Scientist: The most distinctive residue of this site is a loop aspartate that the nanobody grips with its framework rather than its CDRs. The target is an SCP2 domain-containing protein from the Asgard group, possibly just one domain of it.

Target sequence: MVKIEARFRNFVAKFGGISKKLLDNLGEKAPDFVRMSLKANLQLDDKKYTLILSPEESNFMDGHDPFTEFKVISDEQFWHDVFDGKYTFFGGYTRNLVEIPNFRPNRYKVFFISGMLAMLQSMKVTF

Starting nanobody: DVQLQASGGGSVQAGGSLRLSCVASQNIFEFKLLGWYRQVPGSQRERVALIKNDRANYAGSVEGRFTISRDNAKNSIYLQMNNLKPEDSAVYYCRALSDNDYWGQGTQVTVSS

The two are predicted to dock like this:
């Protein structure tokens, strides 16, 4: 069984790799997501992580960043289901499967992560 | 500290019903993800039902048969389990997940064919 941490590291690596290829090959014509950045504090069950999606600095690290207010709380199965494509990240929020305390001011980050995963999955990327 | 006490498990024949209860030592409105999980020996705990703001989400295997509810005056959540099947046999845990992660001690449900 693939551990959820490994799936997140794979996601970050594939996001970074694809973003770098698109930027290198297309320059100004690369899709906007290759230049966007966000940071999220994730809580999966009792474990805490920081997810960073940004140009050349994407990472998945232990612990929370005290300067980041965007927080996502769920069990681990939620993220397995999202990575398996059973529902989108945002679809999980509307189904009460994940808690996002400051959703409204961080909604563009939710939409970005949700849309990015869906796009990568439509390209047959697996995590 | 929040303490959760689960009860209501037992043995029942297939097709039967049980009602599980979970009493919290504090007001459960402060918790973000409330619900029930179950575990068969040798497997990971699996989500059964979650409730937030009077809305429930159920695992596909129990949808239509189980109902999660809460009683705010009693600091309790419940799981009504109808039309039980042998595959529902497990230890059932209530859980309150917020910044902290609290589990009840579990209650055994055994469904015989």
């Amino acid at each position: 069984m693939v551990k959820i941490e490994a799936r997140f590291r794979n996601f970050v690596a594939k996001f970074g790799g694809i973003s770098k290829k698109l930027l290198d090959n297309l320059g100004e014509k690369a899709p906007d997501f290759v230049r966007m950045s966000l940071k999220a504090n994730l809580q999966l069950d009792d474990k805490k992580y920081t997810l960073i999606l940004s140009p050349e600095e994407s990472n998945f690290m232990d612990g929370h960043d005290p300067f980041t207010e965007f927080k996502v709380i769920s069990d681990e199965q939620f993220w397995h289901d999202v990575f398996d494509g059973k529902y989108t990240f945002f679809g999980g929020y509307t189904r009460n499967l994940v808690e996002i305390p400051n959703f409204r001011p961080n909604r563009y980050k939710v939409f970005f992560i949700s849309g990015m995963l869906a796009m990568l999955q439509s390209m047959k990327v697996t995590f | 500290d929040v303490q959760l006490q689960a009860s209501g498990g037992g043995s029942v024949q297939a097709g039967g019903s049980l009602r599980l209860s979970c009493v919290a030592s504090q007001n459960i409105f402060e918790f973000k993800l409330l619900g029930w999980y179950r575990q068969v020996p040798g497997s990971q705990r699996e989500r059964v039902a979650l409730i937030k703001n009077d809305r429930a989400n159920y695992a596909g295997s129990v949808e239509g048969r189980f109902t999660i509810s809460r009683d705010n005056a009693k600091n309790s959540i419940y799981l009504q389990m109808n039309n039980l099947k042998p595959e529902d046999s497990a230890v059932y845990y209530c859980r309150a997940l917020s910044d902290n992660d609290y589990w009840g001690q579990g209650t055994q449900v055994t469904v015989s064919s």

How do they meet?

Colleague: All structures and binding effects here are computed, not measured. Numbering runs sequentially along each chain, without an antibody scheme. That aspartate is the target's Asp75, held by the binder's Tyr37 and Arg47. CDR1 and CDR2 face the target loop from Asn96 to Glu99, while CDR3 lies across strand residues Gln43, Lys71 and Ile73 and the acidic pair Asp45 and Asp46. Each variant is compared with the template, the best design so far.

Scientist: What happens with N57G in CDR2, plus D99L and D101A in CDR3?

Colleague: Predicted affinity is lower. Ala101 removes a negative charge beside the target's Asp45 and Asp46, but Leu99 gives up the salt bridge to its Lys71, and Gly57 loses the packing against its Leu97. Those losses may outweigh the relief, so the starting design remains the template.

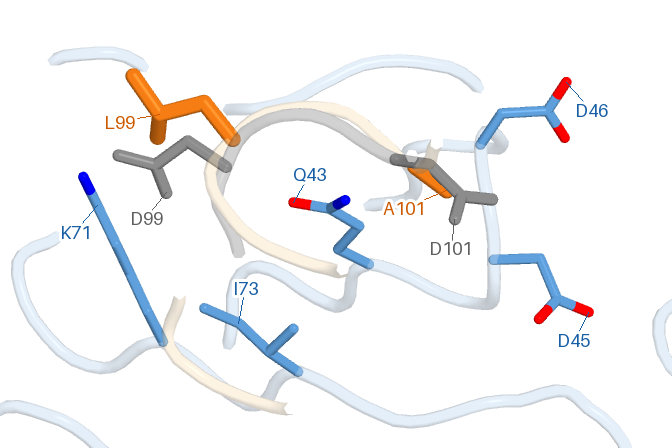
D99L and D101A near the target's Gln43, Asp45, Asp46 and Lys71, with old side chains gray, new ones orange and target residues blue. The close-ups each come from a single predicted structure, whose polar contacts are dashed; the text goes by what most predictions agree on, which may be fewer bonds.

Scientist: And L50I and K52R in CDR2, with D101S?

Colleague: This variant is predicted to improve binding and becomes the template. Arg52 keeps the lysine's salt bridge to the target's Glu99 and adds hydrogen bonds to Asn96 and the backbone of Tyr93 and Val98, as its broad guanidinium group allows. Ser101 replaces charge repulsion with a hydrogen bond to the target's Asp46. Ile50 makes less contact than leucine did. The credit can't be divided among the substitutions.

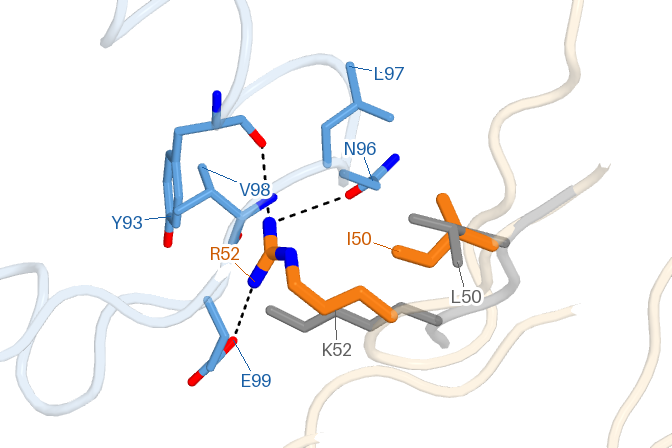
K52R and L50I beside the target's Tyr93, Asn96, Leu97, Val98 and Glu99.

Scientist: What about R55G alone, in CDR2?

Colleague: It is predicted to boost binding, and Gly55 is carried forward. Both residues only graze the target's Asn96, and the binder's Leu33 even loses contact with the target's Ile73, so the contacts don't explain the gain. Glycine might let the loop turn more comfortably.

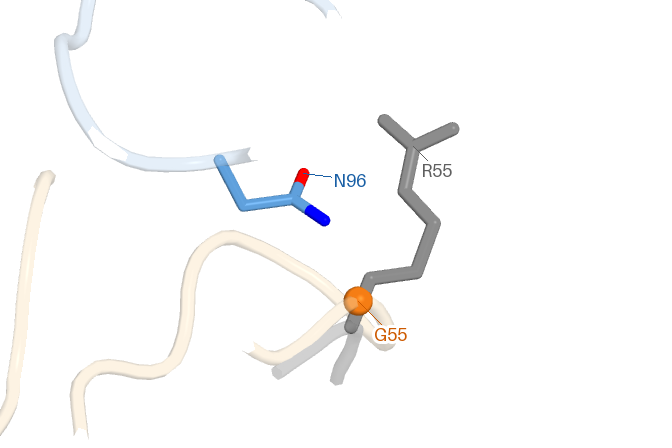
R55G near the target's Asn96.

Scientist: How does L33V in CDR1 fare?

Colleague: Predicted affinity is much lower. Leu33 rests against the target's Val98 and Glu99, whereas the shorter valine hardly reaches Glu99. Being hydrophobic is apparently not enough here; length and shape seem to matter too.

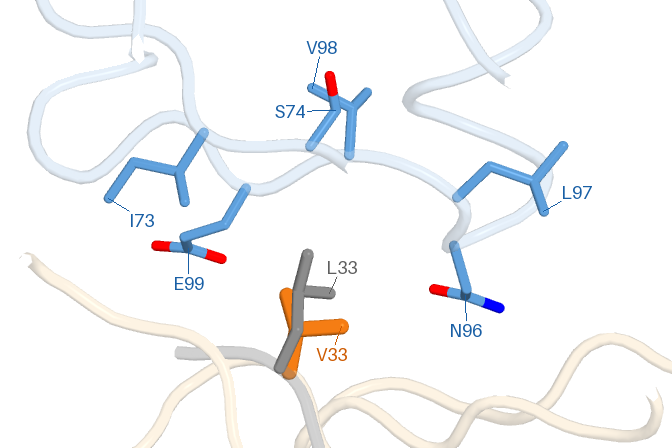
L33V facing the target's Ile73, Val98 and Glu99.

Scientist: Suppose L33N is paired with I50L?

Colleague: The pair is predicted to impair binding severely. Leu50 regains contact with the target's Leu97, but polar Asn33 only skims its Ile73, Val98 and Glu99. The binder's Arg52 also loses its salt bridge to Glu99, which suggests the disturbance spreads to neighbouring residues.

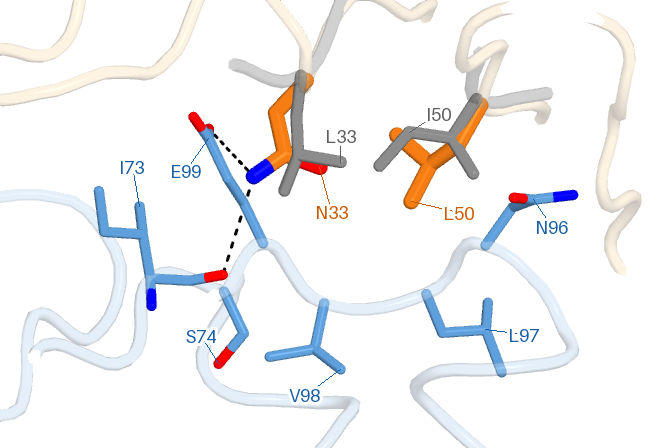
L33N and I50L with the target's Ile73, Leu97, Val98 and Glu99.

Scientist: What do G55Y and the CDR3 substitution L97F do?

Colleague: They are predicted to diminish binding. Tyr55 lies against the target's Asn96, and Phe97 keeps the leucine's contacts with the target's Ile73 and Ser74 while extending to Asp75. The binder's Ser101, however, loses packing against Asp46. Touching more of the target doesn't guarantee a better fit, and either ring could be responsible.

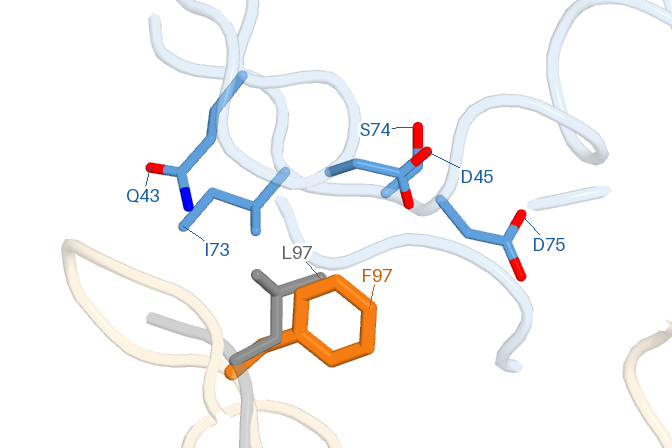
L97F beside the target's Ile73, Ser74 and Asp75.

Scientist: And L33N with G55N?

Colleague: Predicted affinity is far lower, and no reliable bound arrangement emerges, so new contacts can't be described. Gly55 had little contact to lose, making the removal of Leu33 from the target's Val98 and Glu99 the likelier cause.

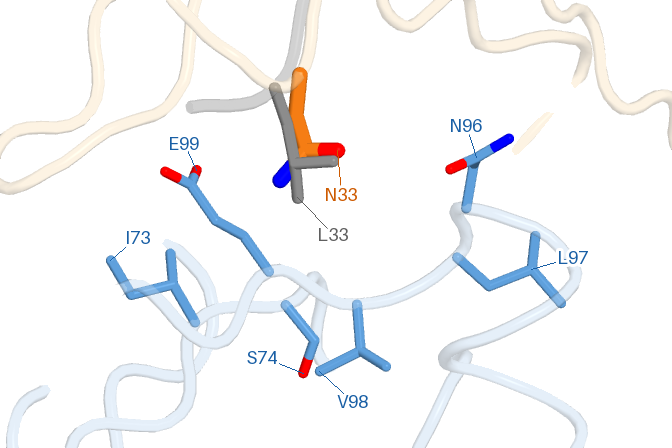
L33N and the target's Ile73, Val98 and Glu99.

Scientist: In CDR3, what comes of R95I and S98R?

Colleague: Together they are predicted to diminish binding greatly. The binder's Arg95 forms a salt bridge with the target's Asp45, which isoleucine cannot make and scarcely reaches. Arg98 keeps the backbone hydrogen bond to the target's Gln43 but adds no contact for its bulk. The lost charge pair is a plausible cause, though it isn't isolated.

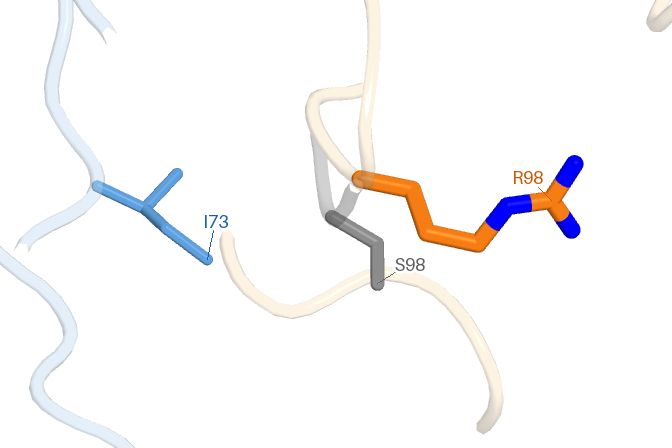
S98R near the target's Ile73.

Scientist: How about L33Y, N57E and D99E?

Colleague: That combination is predicted to impair binding sharply, leaving the complex uncertain. In the template, Leu33 fits against the target's Val98, Asn57 hydrogen-bonds to the backbone of its Arg95, and Asp99 pairs with its Lys71. Each replacement is larger, so any might disrupt the fit, even the glutamate that preserves Asp99's charge.

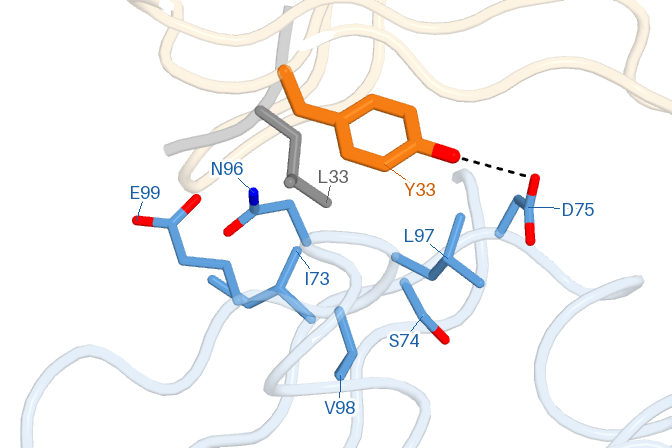
L33Y with the target's Ile73, Leu97, Val98 and Glu99.

Scientist: What does L33N do by itself?

Colleague: Predicted affinity is again much lower, with no dependable placement of the nanobody. This substitution alone is therefore enough for a large loss. Asparagine is close to leucine in size, but its amide is probably a poor partner for the target's Val98 and the carbon stem of Glu99.

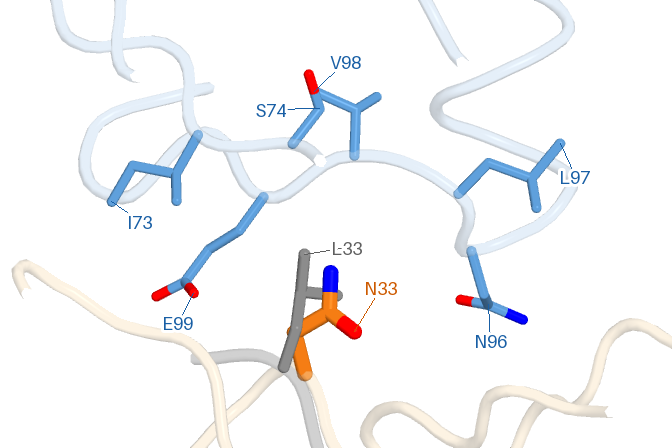
L33N alone, opposite the target's Val98 and Glu99.

Scientist: And L97K on its own?

Colleague: It is predicted to impair binding heavily, and the docking becomes unreliable. The binder's Leu97 covers the target's Ile73 and Ser74. Despite the aspartates nearby, lysine presumably pays too much to bring a charge onto that partly hydrophobic strand surface.

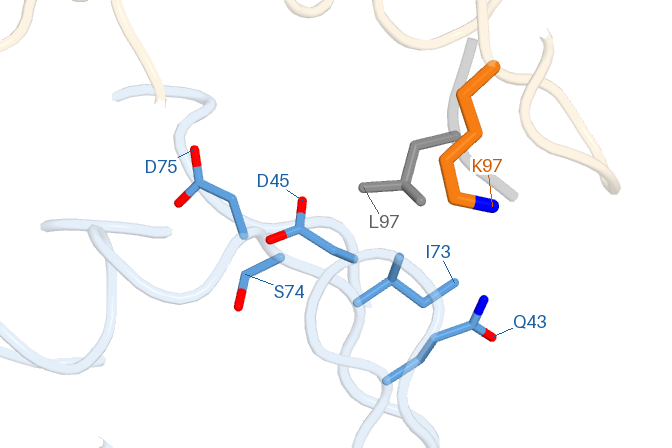
L97K near the target's Asp45, Ile73, Ser74 and Asp75.

Scientist: What about A56N in CDR2, with S101Y?

Colleague: This variant is predicted to diminish binding. Residue 56 goes from marginal contact to a backbone hydrogen bond with the target's Asn96. Tyr101 still touches the target's Asp46 but lacks the serine's hydrogen bond, and the binder's Leu33 comes away from Val98 and Glu99. Either loss could contribute.

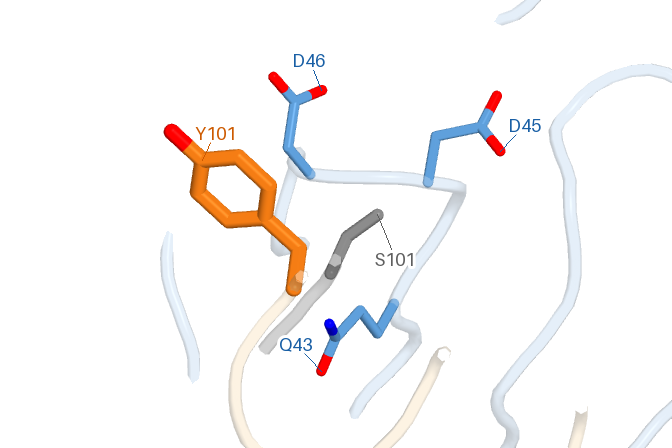
S101Y beside the target's Gln43, Asp45 and Asp46.

Scientist: Then K32Y in CDR1, together with S98G?

Colleague: Predicted affinity is higher, and both substitutions enter the template. Tyr32 retains the lysine's contacts with the target's Ile73 and Glu99 and also reaches Pro101, a natural partner for an aromatic ring. Gly98 preserves the hydrogen bond to the target's Gln43, which needs only backbone. The ring offers the more visible explanation, but glycine may help too.

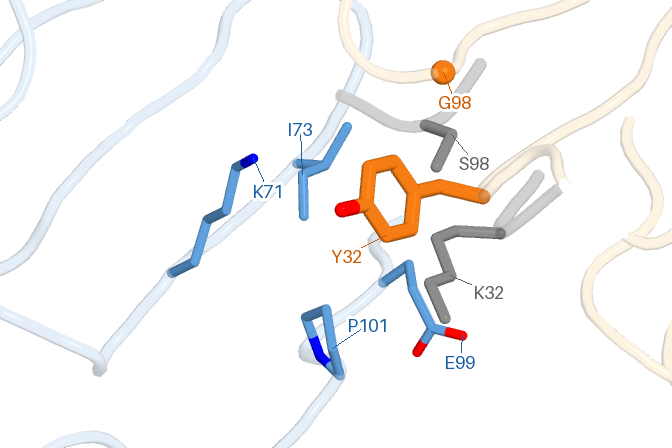
K32Y and S98G with the target's Lys71, Ile73, Glu99 and Pro101.

Scientist: How do L33F and N57D compare with that template?

Colleague: They are predicted to diminish binding substantially. Phe33 spreads onto the target's Ser74 and Leu97. Asp57 trades its backbone partner, the target's Arg95, for Lys86 and Tyr87, but approaches the like-charged Asp81. Meanwhile the binder's Tyr32 leaves Pro101 and its Tyr37 loses the hydrogen bond to Asp75. The new contacts seem to come at the cost of shifting the interface.

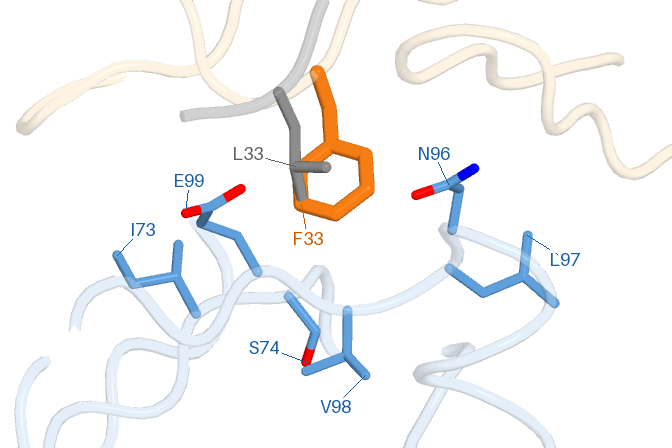
L33F against the target's Ser74, Leu97, Val98 and Glu99.

Scientist: What follows from Y32M, I50V and G55Y?

Colleague: Predicted affinity is lower. Met32 only brushes the target's Glu99, giving up the ring's contacts with Ile73 and Pro101, and the binder's Gly98 loses its hydrogen bond to Gln43. Val50 and Tyr55 remain as marginal as the residues they replace, so the clearest change is the lost packing at position 32.

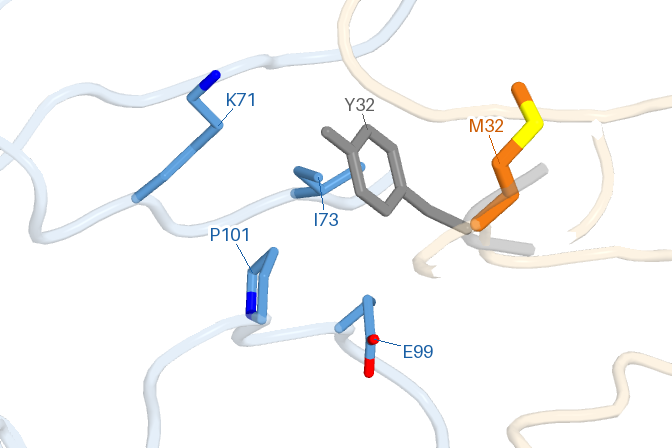
Y32M near the target's Ile73, Glu99 and Pro101.

Scientist: And Y32R with R95Y and N100K in CDR3?

Colleague: These are predicted to impair binding. Arg32 touches the same target residues as tyrosine, and Lys100 reaches the target's Asp46, where asparagine merely grazed Gln43. But Tyr95 offers the target's Asp45 a hydrogen bond in place of a salt bridge, and the binder's Asp99 loses its pairing with Lys71. Weaker charge pairing along CDR3 may account for the result.

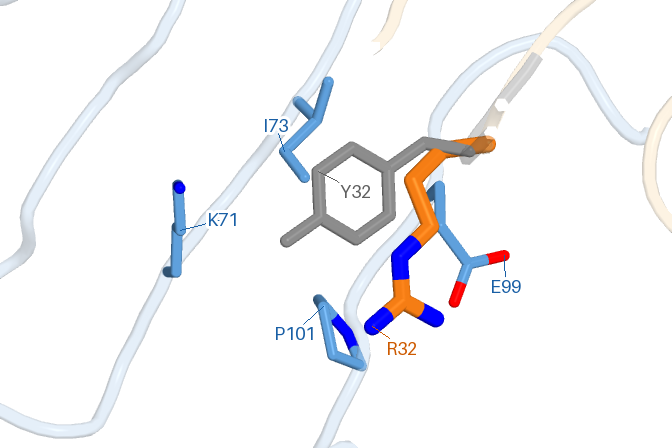
Y32R with the target's Lys71, Ile73, Glu99 and Pro101.

Scientist: What if S101Y comes with A56P?

Colleague: The variant is predicted to diminish binding. Pro56 keeps the backbone hydrogen bond that Ala56 makes to the target's Asn96 in this template, and Tyr101 extends from Asp46 to Asp45. The binder's Leu33 slips off the target's Val98, as in the earlier Tyr101 variant, but both also alter position 56, so the cause stays open.

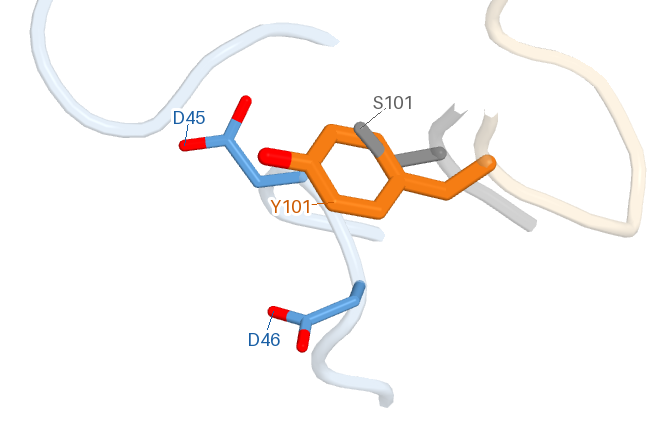
S101Y next to the target's Asp45 and Asp46.

Scientist: How do Y32M, R52T and S101E fare?

Colleague: Predicted affinity is far lower, with no trustworthy model of the complex. Threonine is probably too short to reproduce Arg52's network with the target's Tyr93, Asn96, Val98 and Glu99. Met32 removes the ring from the target's Pro101, and Glu101 returns a negative charge to the position beside its Asp46. Any of these could hurt.

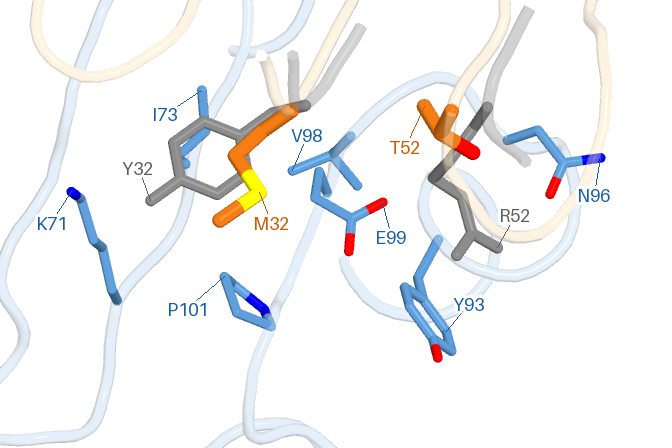
R52T and Y32M with the target's Tyr93, Asn96, Val98, Glu99 and Pro101.

Scientist: And Y32K, I50L and S101R?

Colleague: They are predicted to impair binding, so the template stands. Lys32 keeps only the target's Glu99, while Leu50 gains contact with its Leu97. Arg101 lies against the target's Asp46, as serine did, without forming a salt bridge. The binder's Arg52 also loses its hydrogen bond to the Val98 backbone. An opposite charge nearby apparently doesn't make up for these losses.

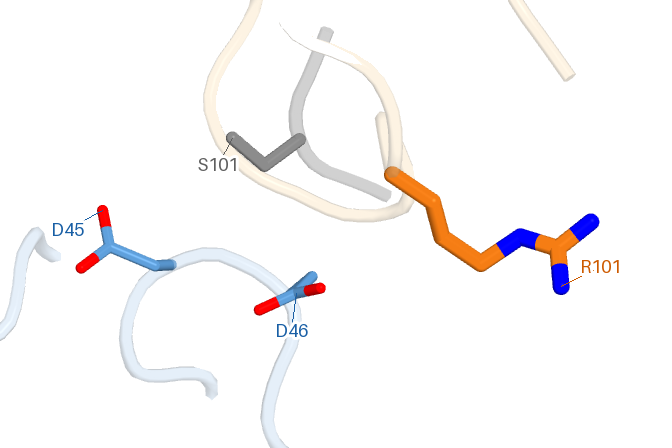
S101R beside the target's Asp45 and Asp46.

Scientist: Which design comes out best overall?

Colleague: The one carrying K32Y, L50I, K52R, R55G, S98G and D101S. Its predicted affinity is much higher than the starting nanobody's, and its interface is modelled with confidence.

Final nanobody: DVQLQASGGGSVQAGGSLRLSCVASQNIFEFYLLGWYRQVPGSQRERVAIIRNDGANYAGSVEGRFTISRDNAKNSIYLQMNNLKPEDSAVYYCRALGDNSYWGQGTQVTVSS

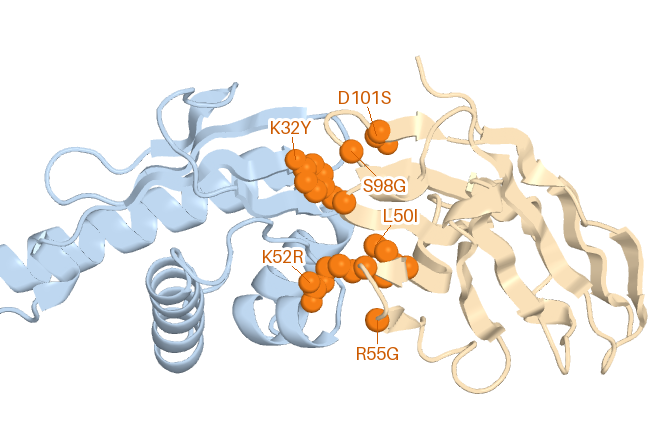
The whole final complex, with the target pale blue, the binder pale orange and side chains that differ from the start as orange spheres.

Scientist: So what does this target want from a binder?

Colleague: The predictions favor closely fitted hydrophobic side chains surrounded by well-placed polar ones. The firmest evidence is for the binder's Leu33, against the target's Val98 and Glu99, and the binder's Leu97, against its Ile73 and Ser74. Single substitutions argue against shortening position 33, making it polar, or putting lysine at 97. They also favor glycine over arginine at 55.

Evidence from combined substitutions favors an aromatic ring at 32 reaching the target's Pro101, and arginine at 52 to engage the stretch from Tyr93 to Glu99. It also supports keeping Asn57 against the target's backbone, the binder's Arg95 paired with the target's Asp45, and its Asp99 paired with Lys71. Small, uncharged residues appear to suit 98 and 101. The framework's Tyr37 and Arg47 hold the target's Asp75, though neither is varied here.

The predictions favor avoiding negative charge beside the target's Asp45 and Asp46, and avoiding extra bulk at binder positions 33, 55, 97 and 101, where added contacts can come at the expense of existing ones.